User: The target is the late promoter transcription accessory protein from Caudoviricetes, possibly one domain of it: MILKQLVEISSTLQCSLFEAASIYCEEHDLEQEAFVQILDKHVLDQIRNSAVQDRKVRKCIQEPTATLF

The starting binder is this nanobody: QVQLVESGGGMVQPGGSLRLSCAASGFFSSFALYSWVRRAPGKGPEWVSDIHWIFGDAWYADSVKGRFTISRDNAKNTLYLQMNSLKPEDTALYYCARDSFSRRNSSIHWGQGTQVTVSS

Predicted starting complex, target first:
């Protein structure tokens, strides 16, 4: 049930399930630690496994700004 | 408002160790990615390490594997970088970064940096 919604977010926004979980909580005004408590282990494992591909900070450091560097 | 404050930098001889801290305040997100990035004199930024806050899984640049360890303390909302076997090449300004993946706020926040100098 929740996994299907996370997959839909992930597919629509082309993001990891880790990122999709953050977006889901934001859209539904859920506290993330409470959200984690209601997820079954299979869903948590899938979110954790998808997070291997998160590289947003690495990509961001290519941007030349005085505030960053 | 998210604020990241690095500390723990300093001067150390080659082979020495330092532990950097990054204290985070403001908007909290368990599904955040935290990173250490460094900028050596005359060079652009170099990614050092990532950690996923909620799971504790970590990744390292090849140049620091086996010498540096990223960790976090959930109770103190603080990120750490343990740096062992330091080399002159590790001399840099070290920044922490946090990506909350928020659509309502700026996604990535940066600290002001802490200087690490490895010199005889």

How does it sit?

Model: With each chain numbered sequentially, CDR1 lies against target Phe18, Gln32 and Val36, CDR2 reaches the helix carrying target Arg48, and CDR3 follows target Glu19 to Asp29. The framework meets the target's tail around Phe69. All structures and outcomes here are computed predictions, not measurements.

User: What does the binder mutant Y34F/I108T do?

Model: Tyr34 in CDR1 has no stable contact, while Ile108 in CDR3 touches target Val57 and Cys60. The mutant ranks worse than the start, which remains the current lead. No reliable pose emerges; polar threonine may suit that nonpolar patch less well, but either edit could be responsible.

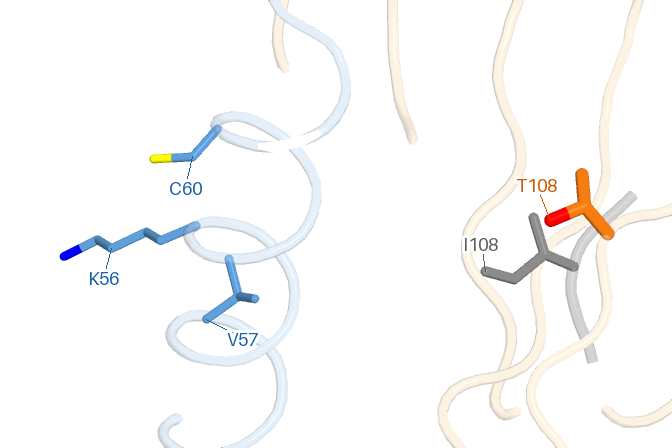
I108T beside target Lys56, Val57 and Cys60, with the old side chain gray, the new one orange and target residues blue. Only one of the repeated predictions is pictured each time, with dashes for its possible hydrogen bonds; the discussion ignores those that don't recur across predictions.

User: And D57E/A97M?

Model: Asp57 in CDR2 forms a salt bridge with target Arg48, and Ala97 in CDR3 touches target Val57. The pair is predicted to be harmless but is not kept. Glutamate preserves the bridge and reaches target Val52, perhaps offsetting contacts lost at binder position 97 and elsewhere.

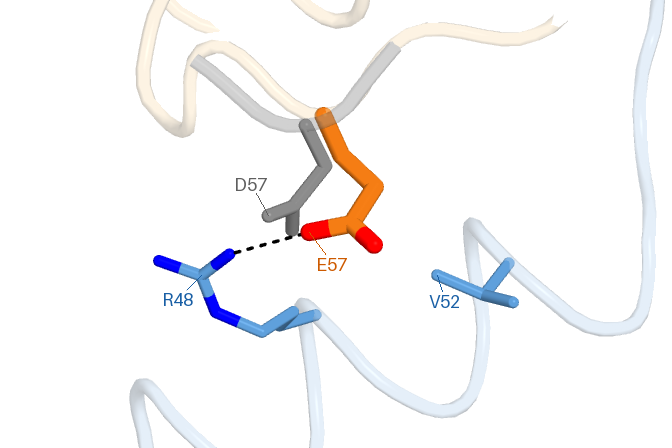
D57E with target Arg48 and Val52.

User: What about S30Y/F55D?

Model: Ser30 in CDR1 makes a backbone hydrogen bond to target Gln32; Phe55 in CDR2 rests against target Phe18, Ile47 and Arg48. The modelled interaction gets weaker, and the pose is uncertain. Aspartate may fit that largely oily site poorly, though the bulky tyrosine could also matter.

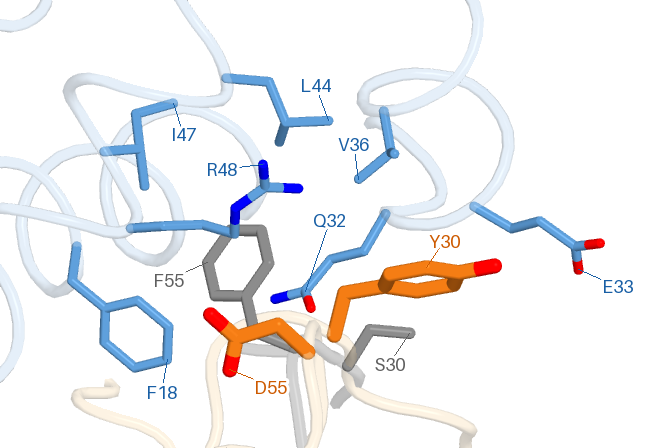
S30Y/F55D with target Phe18, Gln32, Glu33, Ile47 and Arg48.

User: How does F31M/D57Q fare?

Model: Phe31 in CDR1 nestles among target residues including Phe18, Phe35, Val36 and Ile47, while binder Asp57 pairs with target Arg48. This is a poorer predicted binder, with no dependable placement. Losing the ring, the charge or both could explain it.

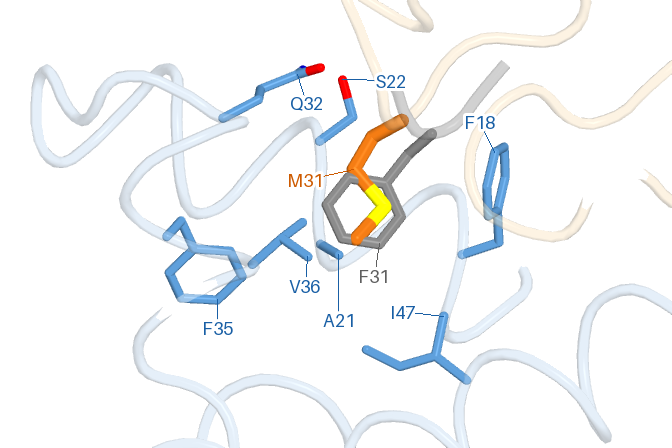
F31M among target Phe18, Phe35, Val36 and Ile47.

User: What happens with F55I/R104Y?

Model: Phe55 covers target Phe18, Ile47 and Arg48. Arg104 in CDR3 hydrogen-bonds to target Glu26 and forms a salt bridge with target Asp29. The change is computed to be unfavorable. Its contacts are unresolved, but isoleucine offers less surface and tyrosine cannot make the bridge, so either may contribute.

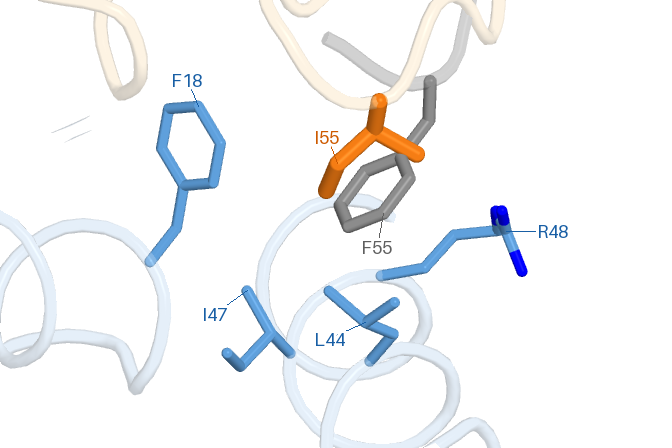
F55I near target Phe18, Leu44, Ile47 and Arg48.

User: And S35F/R103M?

Model: Ser35 in CDR1 touches target Val57; Arg103 in CDR3 lies on target Ile23 and makes a backbone hydrogen bond to target Glu26. The ranking is essentially unchanged, so the current lead stays. In a shifted pose, the new phenylalanine meets target Ile61, methionine only grazes target Glu19, and binder Leu33 gains contacts. Gains and losses may cancel.

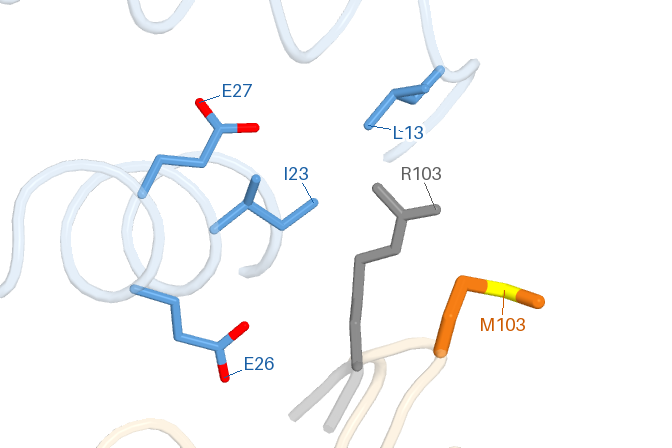
R103M with target Leu13, Ile23, Glu26 and Glu27.

User: What does F31N/D99H do?

Model: Phe31 fills the pocket by target Phe18, and Asp99 in CDR3 touches target Lys56. Together the edits are predicted to be harmful. No trustworthy pose results, but a small polar amide plausibly makes a poor filling for a hydrophobic pocket.

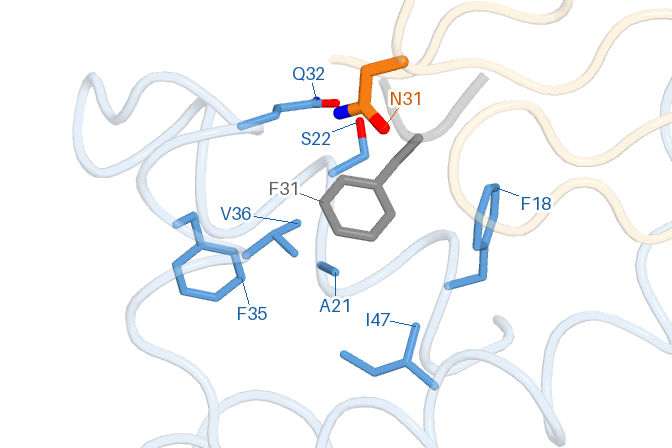
F31N laid onto the earlier design's pose, among target Phe18, Phe35, Val36 and Ile47.

User: How about F28R/F101M?

Model: Phe28 in CDR1 just brushes target Glu33; Phe101 in CDR3 contacts target Phe18, Glu19, Asp54 and Lys56. This mutant ranks worse and cannot be placed with confidence. Loss of the more engaged ring at 101 is one possible cause.

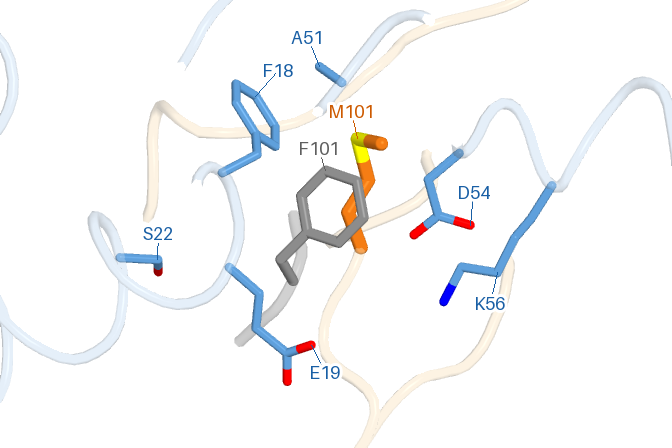
F101M beside target Phe18, Glu19, Asp54 and Lys56.

User: And F31T/R103F?

Model: Phe31 occupies its pocket, while Arg103 meets target Ile23 and Glu26. The modelled interaction gets far weaker, leaving the geometry uncertain. Methionine, asparagine and threonine at 31 all accompany losses, suggesting that the pocket prefers a large ring, although none is tested alone.

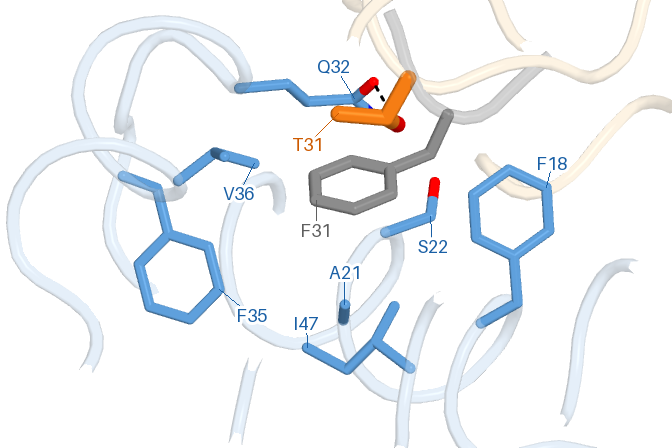
F31T among target Phe18, Phe35, Val36 and Ile47.

User: What comes of F28G/I54V?

Model: Phe28 skims target Glu33, and Ile54 in CDR2 leans on target Phe18 and Val36. The pair is computed to be unfavorable, with no settled pose. Valine may fall short of that surface, or glycine may loosen CDR1.

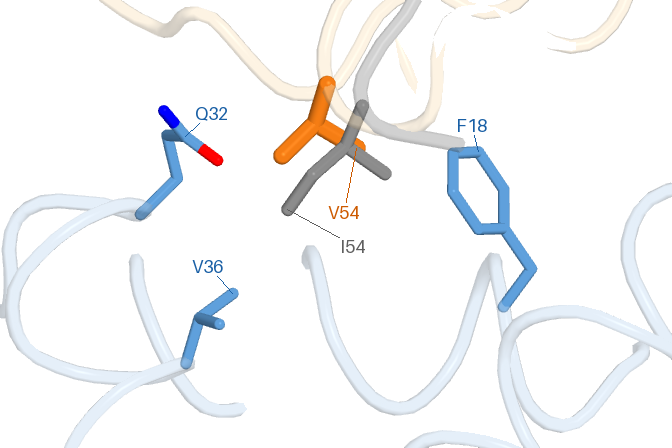
I54V with target Phe18, Gln32 and Val36.

User: What about S29V/H52L?

Model: Ser29 in CDR1 hydrogen-bonds to target Gln32. His52 in CDR2 touches target Phe18 and Ala51, hydrogen-bonding to the latter's backbone. The mutant ranks far better and becomes the current lead.

Valine only grazes target Gln32, and leucine rests on target Ala51. The pose shifts, giving up some contacts, while target Arg55 gains a salt bridge with binder Asp50 and packing from binder Leu33 and Trp59. Trading polar groups for nonpolar ones may allow a better overall seating, but neither edit can be credited alone.

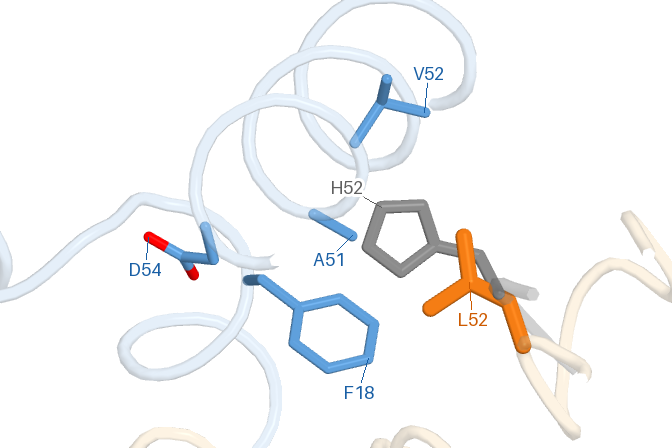
H52L beside target Phe18, Ala51, Val52 and Asp54.

User: How does S30L/I108T compare with that?

Model: Ser30 now touches and hydrogen-bonds to target Gln32 and Glu33, while Ile108 has no lasting contact. The effect is computed to be neutral, and neither edit is kept. Leucine retains the packing and backbone bond but loses the hydrogen bond to target Glu33; threonine stays unengaged. The pose shifts, exchanging other contacts, apparently evenly.

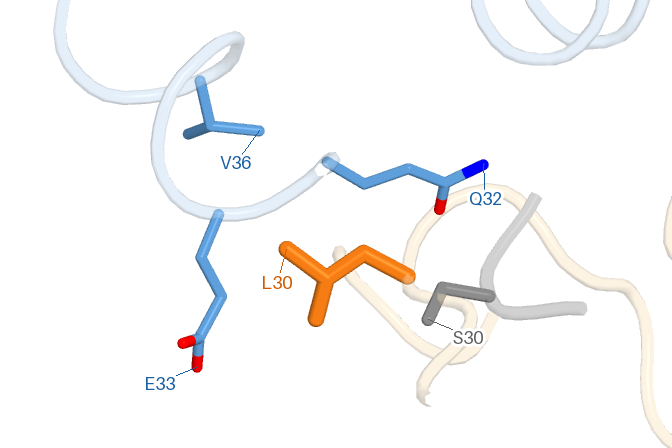
S30L with target Gln32, Glu33 and Val36.

User: And W59Y/S107Q?

Model: Trp59 in CDR2 spans target Val52 and Arg55, and Ser107 in CDR3 hydrogen-bonds to target Arg58. The mutant ranks about level with the current lead, which stays. Tyrosine holds only target Arg55 and glutamine finds no regular partner, so the lost contacts seem dispensable here.

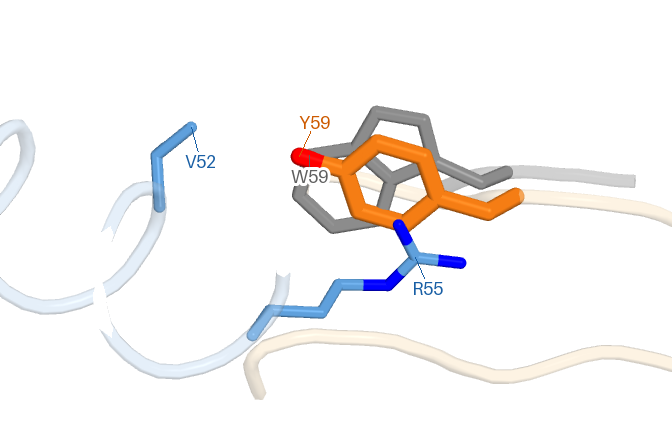
W59Y with target Val52 and Arg55.

User: What does F28P/S30L do?

Model: Phe28 has no consistent contact in the current lead; Ser30 engages target Gln32 and Glu33. The pair is predicted to be helpful and is carried forward.

Proline lightly brushes target Glu33, while leucine lies against both target residues and keeps the backbone bond. Binder Leu52 and Ile54 settle onto target Phe18 as the pose shifts. Since S30L brings no gain alongside I108T, proline may help by shaping the loop, perhaps together with leucine.

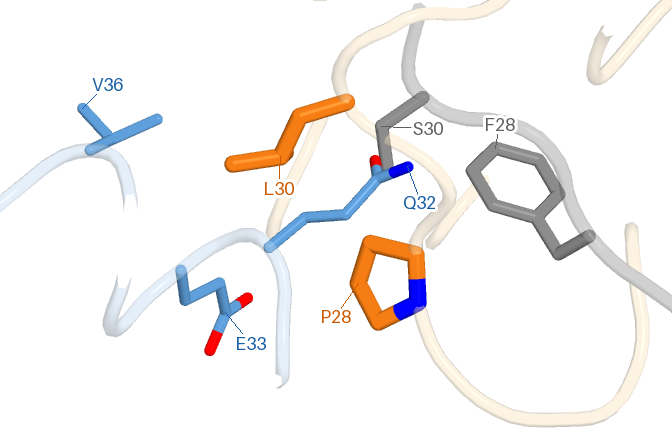
F28P/S30L near target Gln32, Glu33 and Val36.

User: How about F55L/R103D?

Model: Phe55 sits on target Phe18, Ile47 and Arg48; Arg103 lies along target Leu13 and Ile23, with a backbone bond to target Glu26. The result is a far poorer predicted binder. The pose moves, leucine reaches only target Leu44 and Arg48, and aspartate scarcely meets target Glu19. Lost packing and a negative charge near the target's acidic helix are both plausible causes.

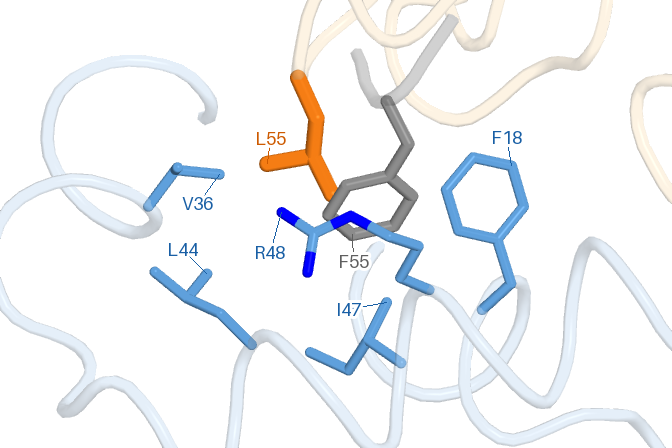
F55L with target Phe18, Leu44, Ile47 and Arg48.

User: And W59Y/F101V?

Model: Trp59 covers target Val52 and Arg55, and Phe101 touches target Phe18 and Glu19. The mutant ranks far worse. Tyrosine again keeps only target Arg55. In a shifted pose, valine meets target Glu19, Ser22 and Ile23, but both it and binder Ile54 lose target Phe18. W59Y is tolerated in the earlier pairing, so suspicion falls on the missing ring at 101, without proof.

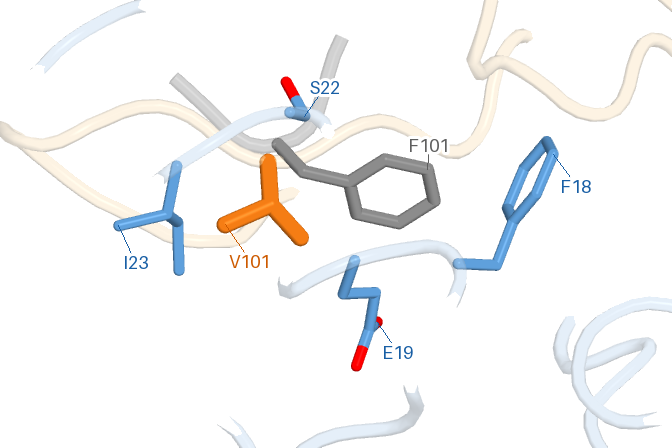
F101V beside target Phe18, Glu19, Ser22 and Ile23.

User: Which design is best overall, and what does this target want?

Model: The F28P/S29V/S30L/H52L design, a far better predicted binder than the start, with a confidently modelled interface: QVQLVESGGGMVQPGGSLRLSCAASGFPVLFALYSWVRRAPGKGPEWVSDILWIFGDAWYADSVKGRFTISRDNAKNTLYLQMNSLKPEDTALYYCARDSFSRRNSSIHWGQGTQVTVSS

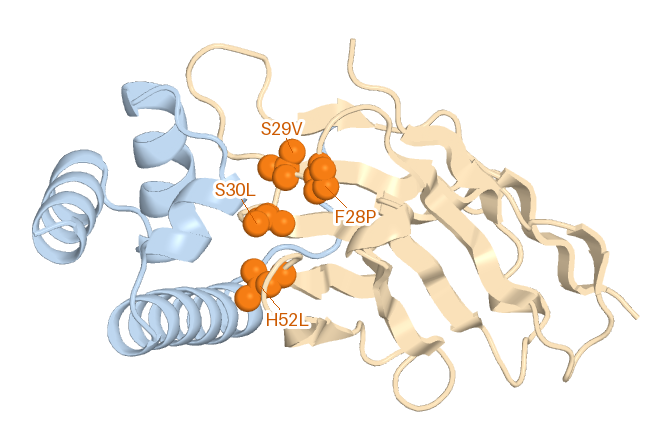
The final complex, with the target pale blue, the binder pale orange and side chains that differ from the start as orange spheres.

The predictions favor surrounding target Phe18 with hydrophobic binder side chains: aromatic at 31, 55 and 101, aliphatic at 52 and 54. They also favor Pro28, Val29 and Leu30 in CDR1, with backbone hydrogen bonds from binder positions 30 and 31 to target Gln32.

Around that core, the preferred design matches charges. Binder Asp50 and Asp57 pair with target Arg55 and Arg48, while binder Ser102, Arg103 and Arg104 meet the acidic patch at target Glu26 and Asp29. The framework cradles target Phe69. Glutamate at binder 57 and, in one background, tyrosine at binder 59 appear tolerable.

The predictions argue against replacing the core rings with smaller or polar groups, removing the salt bridges or placing an acid at binder 103. Because every mutant pairs edits, these single-position preferences remain inferences.